# Recognition of a bacterial 6-phospho-beta-glucosidase by a nanobody

The target was a bacterial 6-phospho-beta-glucosidase: MSQKLKVVTIGGGSSYTPELLEGFIKRYHELPVSELWLVDVEGGKAKLDIIFDLCQRMIDNAGVPMKLYKTLDRREALKDADFVTTQLRVGQLPARELDERIH

The starting nanobody, numbered sequentially along its chain, was: EVQLVESGGGLVQPGGSLRLSCAASGGTFSLEIIGWFRQAPGKEREFVAAILQKFDVKAYADSVKGRFTISADNSKNTAYLQMNSLKPEDTAVYYCAKDFGEDNDDWGQGTLVTVSS

Computed backbone of the complex, before any changes:
Amino acid sequence: MSQKLKVVTIGGGSSYTPELLEGFIKRYHELPVSELWLVDVEGGKAKLDIIFDLCQRMIDNAGVPMKLYKTLDRREALKDADFVTTQLRVGQLPARELDERIH
Amino acid sequence: EVQLVESGGGLVQPGGSLRLSCAASGGTFSLEIIGWFRQAPGKEREFVAAILQKFDVKAYADSVKGRFTISADNSKNTAYLQMNSLKPEDTAVYYCAKDFGEDNDDWGQGTLVTVSS
């Protein structure tokens, strides 16, 4: 079995998640992410479901063997995660700057 | 800021068709997730369909899948919702929004669709 890479996105029901996913798809040969988990809270479930559907079709169109998951249970998502990104909503602004500083 | 205006609603018989329009101004339309939502009397606003043109992907609520088609025309900064095989339960005020209305003090008036005999 090839190397397993699990990435977890906290606040994954974000409108910016498709752009993050495009980055992983483009770099798949260099960094073959096997699992991408989109995590949100109960209040964000409706948006999470829509974002998940859009992202799943992006993966299908690209033909990469990345498995996409959604959950409201961040403990389940974070188990054995290799990388964690965060897309927090502060008022009406996303918290993308935290992800950049982590690198 | 992108402003969205809905149009195309009306009264239609069951089994009929309507096309709703969502016209955008003041910004770049193709980089946004544009969605249609609807609200029937006494119910919460619910998702209908979304399009993200940058990646050529669409999503639909299960209740409308196969009957409704979302599309967009970047040259006109307009998204469309083609509604076929309309049912009385499709009666609602329909809204379009960017980013799922997260900054959603900006829900417009919407466009009324009534499906009745």

Every structure and binding outcome described here was predicted by computation, and none was measured.

## CDR3 and CDR2 against the target's loop and helices

The first candidate changed D to G at position 99 of CDR3, and predicted binding was essentially unchanged. D99 had packed against target S15 and hydrogen-bonded to it, while glycine made no lasting contact, so that bond seemed dispensable. The starting design remained the running best.

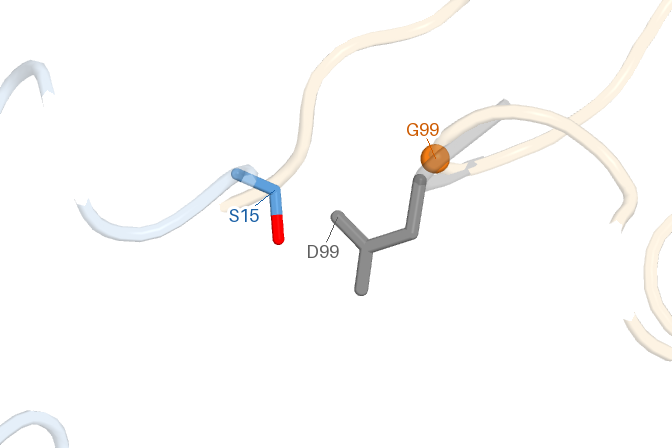
D to G at position 99 beside target S15, with the old side chain in gray, the new in orange and the target in blue. Throughout, dashed lines are the polar contacts of just the one model drawn; the text follows the consensus of the predictions, so the two can differ.

Combining V to E at position 57 with D to S at position 99 gave a predicted loss. In CDR2, V57 had rested against target L54, R57 and M58. Glutamate lost L54 but hydrogen-bonded to target N61, and the binder's K58 backbone bonded to target R57. S99 only grazed the target. The new bonds may not have repaid the lost nonpolar contact.

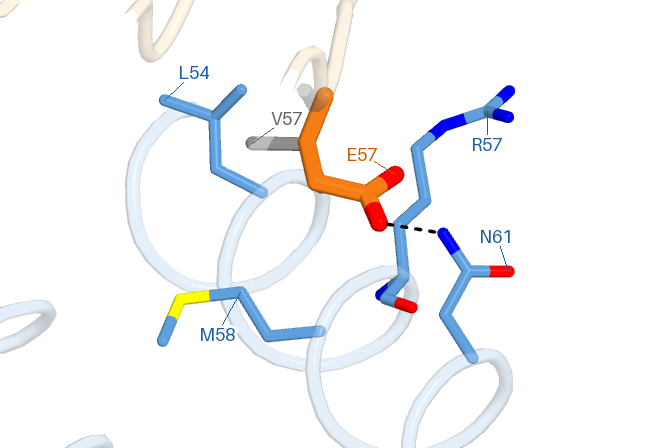
V to E at position 57, with target L54, R57, M58 and N61.

The candidate with F to H at position 55 and K to I at position 58 was a better predicted binder and became the running best. F55 had lain against target P18, E19, E22 and M58. Histidine kept the packing with E22 and M58 and hydrogen-bonded to E19, plausibly because a polar ring suits acidic neighbours. Position 58 stayed marginal to the interface, although neither mutation was tested alone.

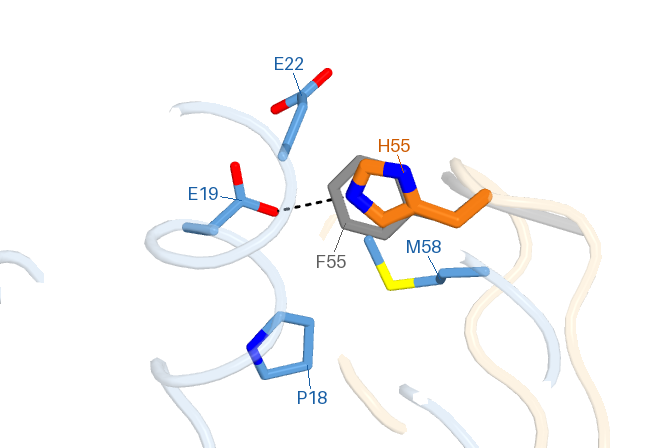
F to H at position 55, with target P18, E19, E22 and M58.

A large predicted loss followed V to E at position 57 with D to S at position 103. Glutamate again traded packing against target L54 for a hydrogen bond to N61. In CDR3, serine gave up D103's salt bridge to target R89, and the nanobody shifted on the target. Either mutation could have contributed.

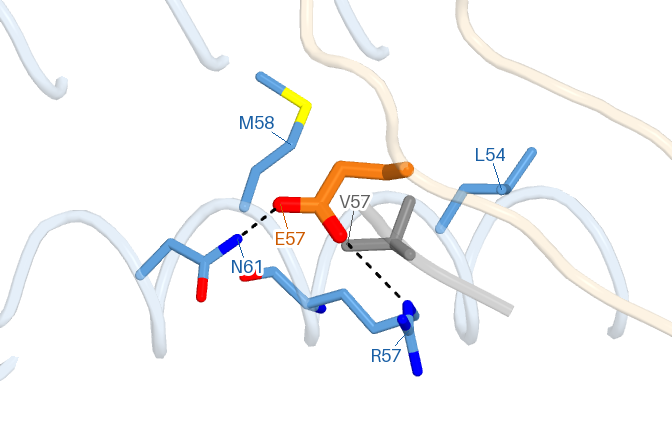
V to E at position 57, near target L54, R57, M58 and N61.

## The edges of CDR2

Changing Q to T at position 53 weakened predicted binding. Neither residue held a contact with the target, so the effect appeared indirect. Binder K54 lost its salt bridge to target E19 and lay near the like-charged target K26, while binder H55 moved its hydrogen bond from E19 to E22. New packing between binder L52 and target M58 apparently did not compensate.

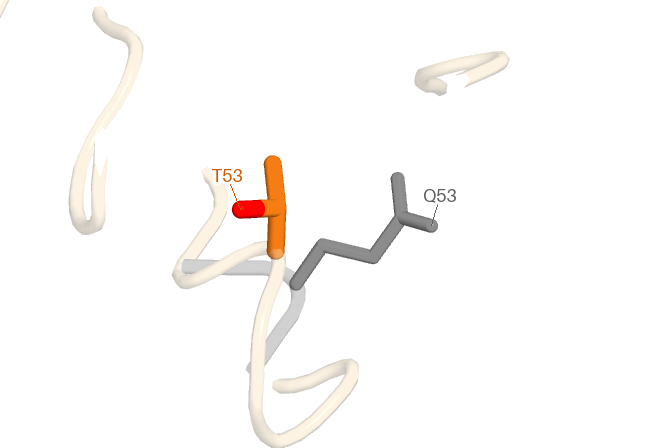
Q to T at position 53, with no target residue near enough to be drawn.

D to Y at position 56 made a poorer predicted binder. Both side chains merely brushed target N61, but the neighbouring H55 lost its hydrogen bond to target E19. A peripheral residue may thus have mattered by positioning the loop.

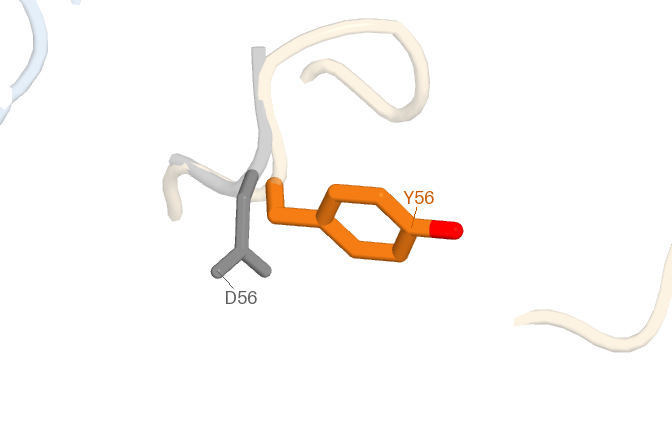
D to Y at position 56, with no target residue within drawing range.

## Contacts across CDR1, CDR2 and CDR3

With I to Y at position 33 and F to V at position 100, predicted binding was much weaker. I33 in CDR1 had touched target S15 and L54, whereas the bulkier tyrosine met P18. F100 in CDR3 had covered target S15, K47, I50 and I51, and the short valine held none of them. Binder D99 gained a hydrogen bond to target S15, but H55 lost its bond to target E19, and E102 its salt bridges to target K47 and R89. Disrupted nonpolar packing was a likely cause.

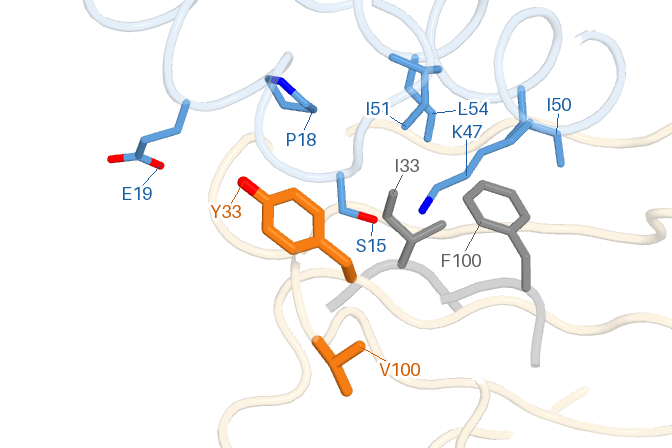
I to Y at position 33 and F to V at position 100, with target S15, P18, K47, I50, I51 and L54.

E to I at position 32, together with E to G at position 102, brought a predicted loss. Position 32 had no stable contact before or after. Glycine removed E102's salt bridges to target K47 and R89, and binder D103 also let go of R89, suggesting that an acidic residue at 102 was useful.

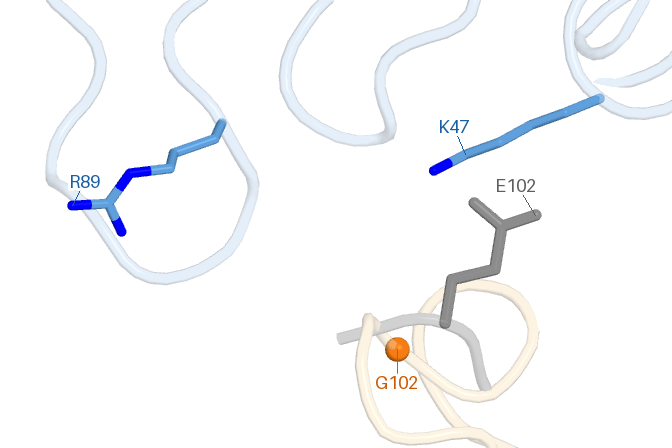
E to G at position 102, with target K47 and R89.

The candidate carrying I to S at position 33 and V to M at position 57 was a far poorer predicted binder. Both original residues had pressed branched, nonpolar side chains against target L54. The variant could not be placed reliably on the target, so there were no new contacts to explain the result.

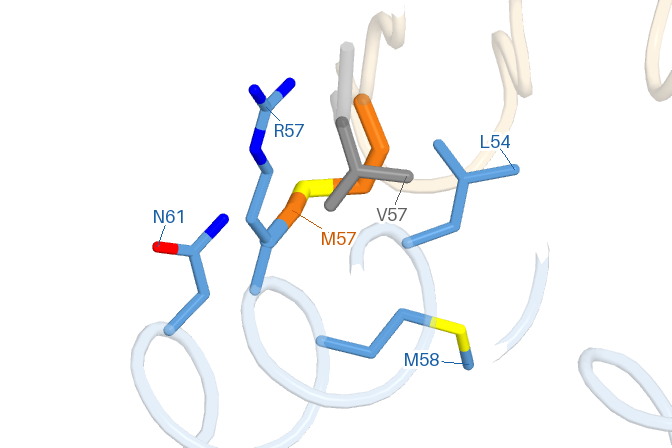
V to M at position 57, with target L54, R57, M58 and N61.

Mutating K to Y at position 54 and H to K at position 55 caused a large predicted loss. K54 had formed salt bridges with target E19 and E22, whereas tyrosine only skimmed P18 and E19. K55 paired with target E22 but lacked histidine's hydrogen bond to E19 and its packing against M58. Moving the positive charge along by one residue seemed a poor substitute.

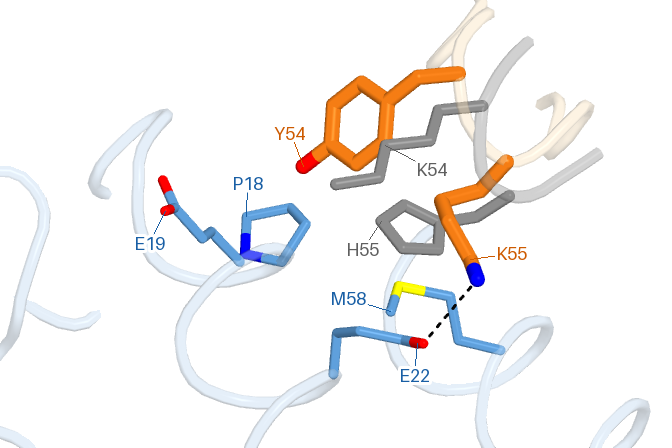
K to Y at position 54 and H to K at position 55, with target P18, E19, E22 and M58.

## CDR3 and the charged contacts

Predicted binding weakened with D to S at position 99 and D to S at position 103. Contact between position 99 and target S15 loosened, and both 102 and 103 lost their salt bridges to target R89. Since D99 had earlier been replaceable, position 103 was the likelier cause, though it was never changed alone.

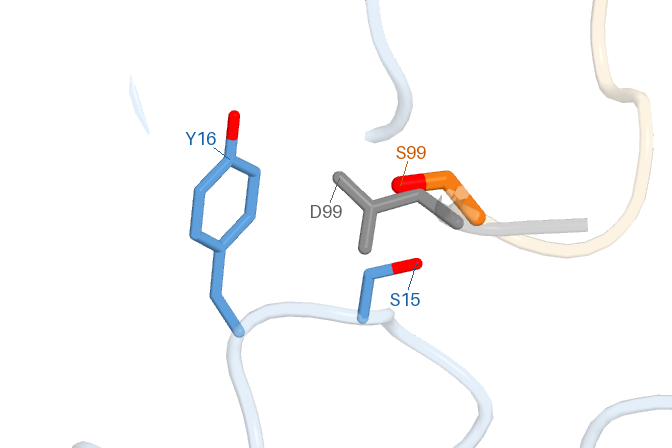
D to S at position 99, with target S15 and Y16.

F to L at position 100 produced a predicted gain, and this candidate became the running best. Leucine kept the packing against target K47, I50 and I51 but left S15, whose backbone now hydrogen-bonded to binder E102. A smaller nonpolar side chain may have covered the helix while making room for that bond. Binder E102 and D103 both lost their salt bridges to target R89, which therefore appeared inessential.

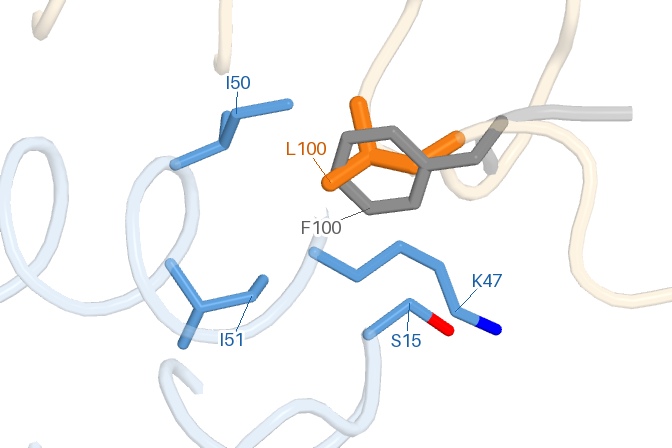
F to L at position 100, with target S15, K47, I50 and I51.

Pairing K to R at position 54 with L to N at position 100 gave a poorer predicted binder. Arginine preserved the salt bridges to target E19 and E22, but the polar asparagine lost leucine's hold on target K47, I50 and I51, making it the more probable cause. Hydrogen bonds from binder E102 to target S15 and from the binder's I58 backbone to target R57 also disappeared, while D99 gained a salt bridge to target K47.

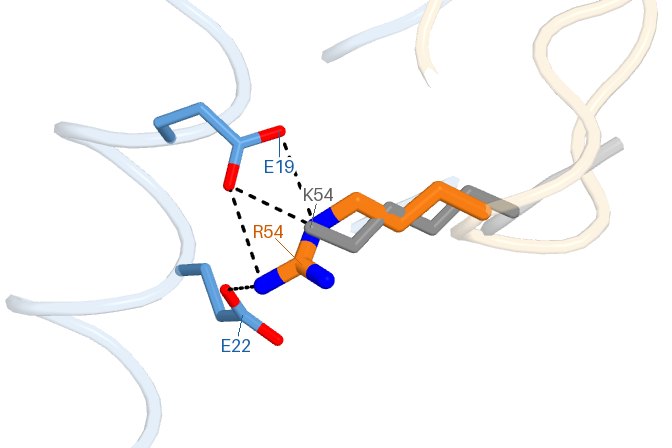
K to R at position 54, with target E19 and E22.

## The flanks of CDR2 and the neighbouring loops

A to G at position 50 and A to G at position 59 together made predicted binding much weaker. A50 had made only glancing contact, but A59 had sat against target L54. That packing faded, as did binder I33's contact with L54, and binder E32 approached the like-charged target E19. New contacts with target M58 and R89 did not offset this. The glycines may have loosened the strands as well as removing nonpolar surface.

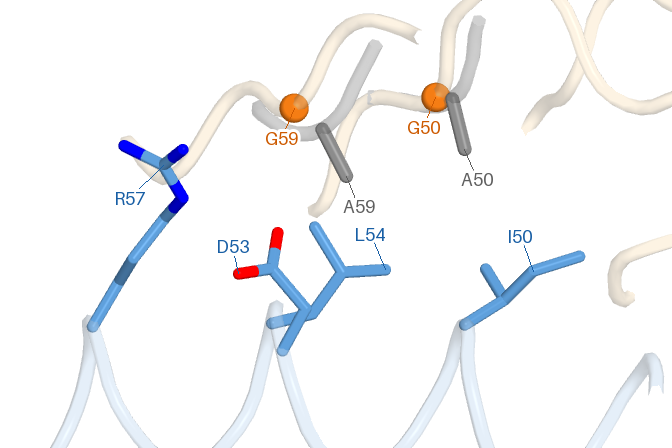
A to G at positions 50 and 59, with target I50, D53, L54 and R57.

A to F at position 59 with E to Q at position 102 led to a large predicted loss. Phenylalanine lay against target D53 instead of L54, perhaps because it was too large for alanine's place. Glutamine hydrogen-bonded to target S15 and K47, both partners of E102, but had no charge to complement the lysine. The two effects could not be separated.

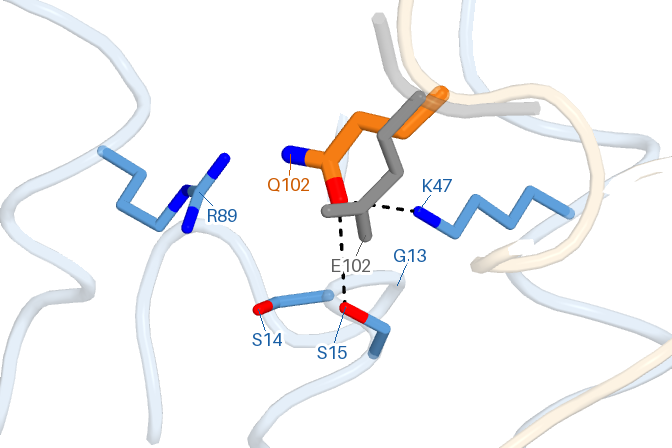
E to Q at position 102, with target G13, S14, S15, K47 and R89.

With T to S at position 28 and G to N at position 101, predicted binding was stronger, and both mutations entered the running best. Neither the CDR1 site nor the CDR3 site engaged the target before or after, and framework F37 lost its packing against target I50. The contacts did not explain this gain.

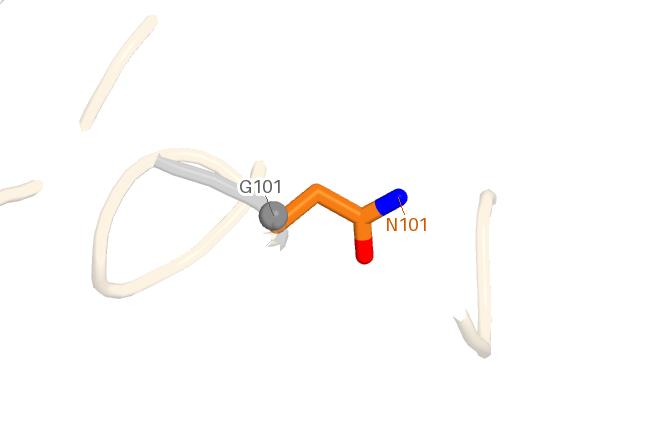
G to N at position 101, with no target residue close enough to be shown.

## The contact face of CDR2

Changing H to R at position 55 made a far poorer predicted binder. Arginine packed against target P18, E19 and M58 and formed a salt bridge with E22. However, histidine's hydrogen bond was gone, and binder K54 lost its salt bridges to both glutamates. The adjacent positive side chains may have competed for the same acidic patch.

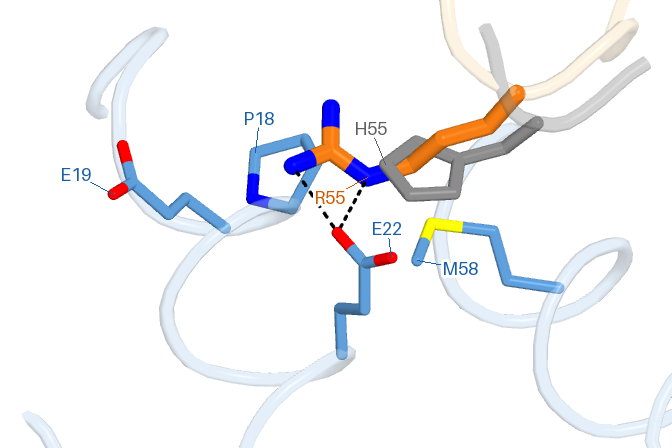
H to R at position 55, with target P18, E19, E22 and M58.

L to V at position 52 resulted in a predicted loss. Leucine had reached target P18, while the shorter valine touched target L54 instead. Both are nonpolar, so reach and shape probably made the difference.

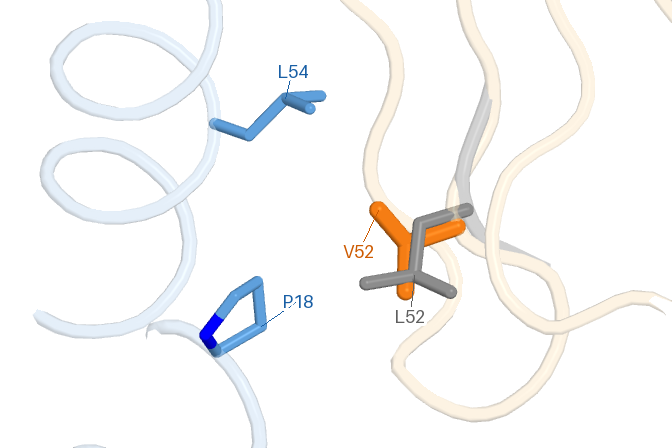
L to V at position 52, with target P18 and L54.

After V to Y at position 57, predicted binding was much weaker. Valine had fitted against target L54, R57 and M58, and no dependable binding arrangement emerged for tyrosine. The ring may have been too large, though no contacts were available to confirm this.

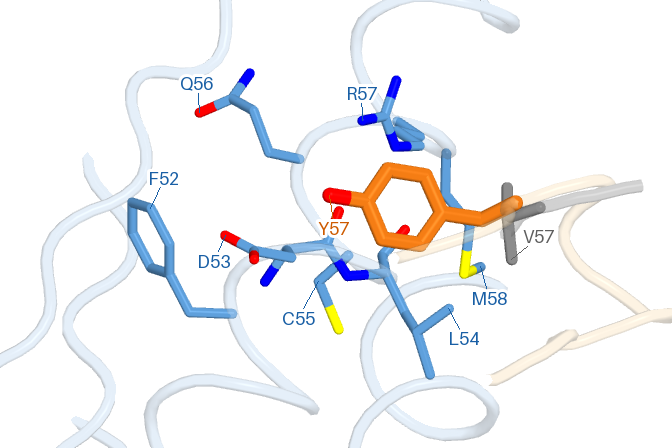
V to Y at position 57, laid onto the earlier design's pose, with target residues F52 through M58.

## What the target wants from a binder

The best design overall carried T to S at position 28, F to H at 55, K to I at 58, F to L at 100 and G to N at 101. It was a far better predicted binder than the start, with a confidently modelled interface.

Its sequence was: EVQLVESGGGLVQPGGSLRLSCAASGGSFSLEIIGWFRQAPGKEREFVAAILQKHDVIAYADSVKGRFTISADNSKNTAYLQMNSLKPEDTAVYYCAKDLNEDNDDWGQGTLVTVSS

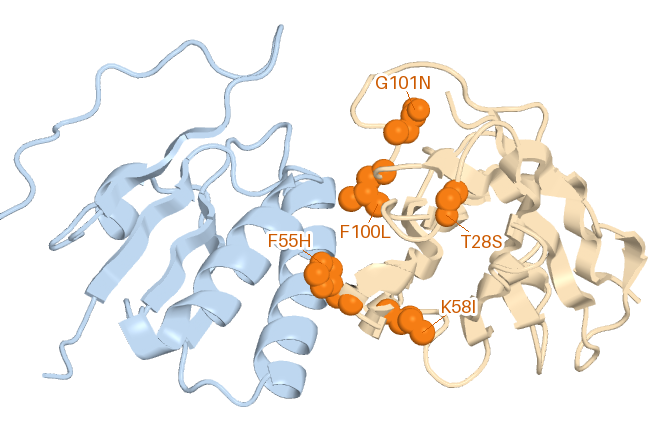
The final complex, with the target in pale blue, the binder in pale orange and the side chains that differ from the start as orange spheres.

The predictions favored closely fitted nonpolar side chains along the target helix bearing I50, I51, L54 and M58. Binder I33, V57 and A59 gathered around target L54, framework F47 met target I50, and binder L52 reached target P18 nearby. At position 100, against target K47, I50 and I51, leucine was preferred to phenylalanine.

At target E19 and E22, the predictions favored a positive residue at binder position 54 beside a hydrogen-bonding histidine at 55. At target S15 and K47, they favored glutamate at 102, which offered both hydrogen bonds and a complementary charge.

They disfavored bulky or charged residues at 57, a second positive side chain at 55 and a shorter one at 52. Candidates that resized 33 or 59, or put valine or asparagine at 100, also showed predicted losses, though always alongside another mutation. Even Q53 and D56, with little or no target contact, were best retained, probably because they helped present K54 and H55 to the acidic patch.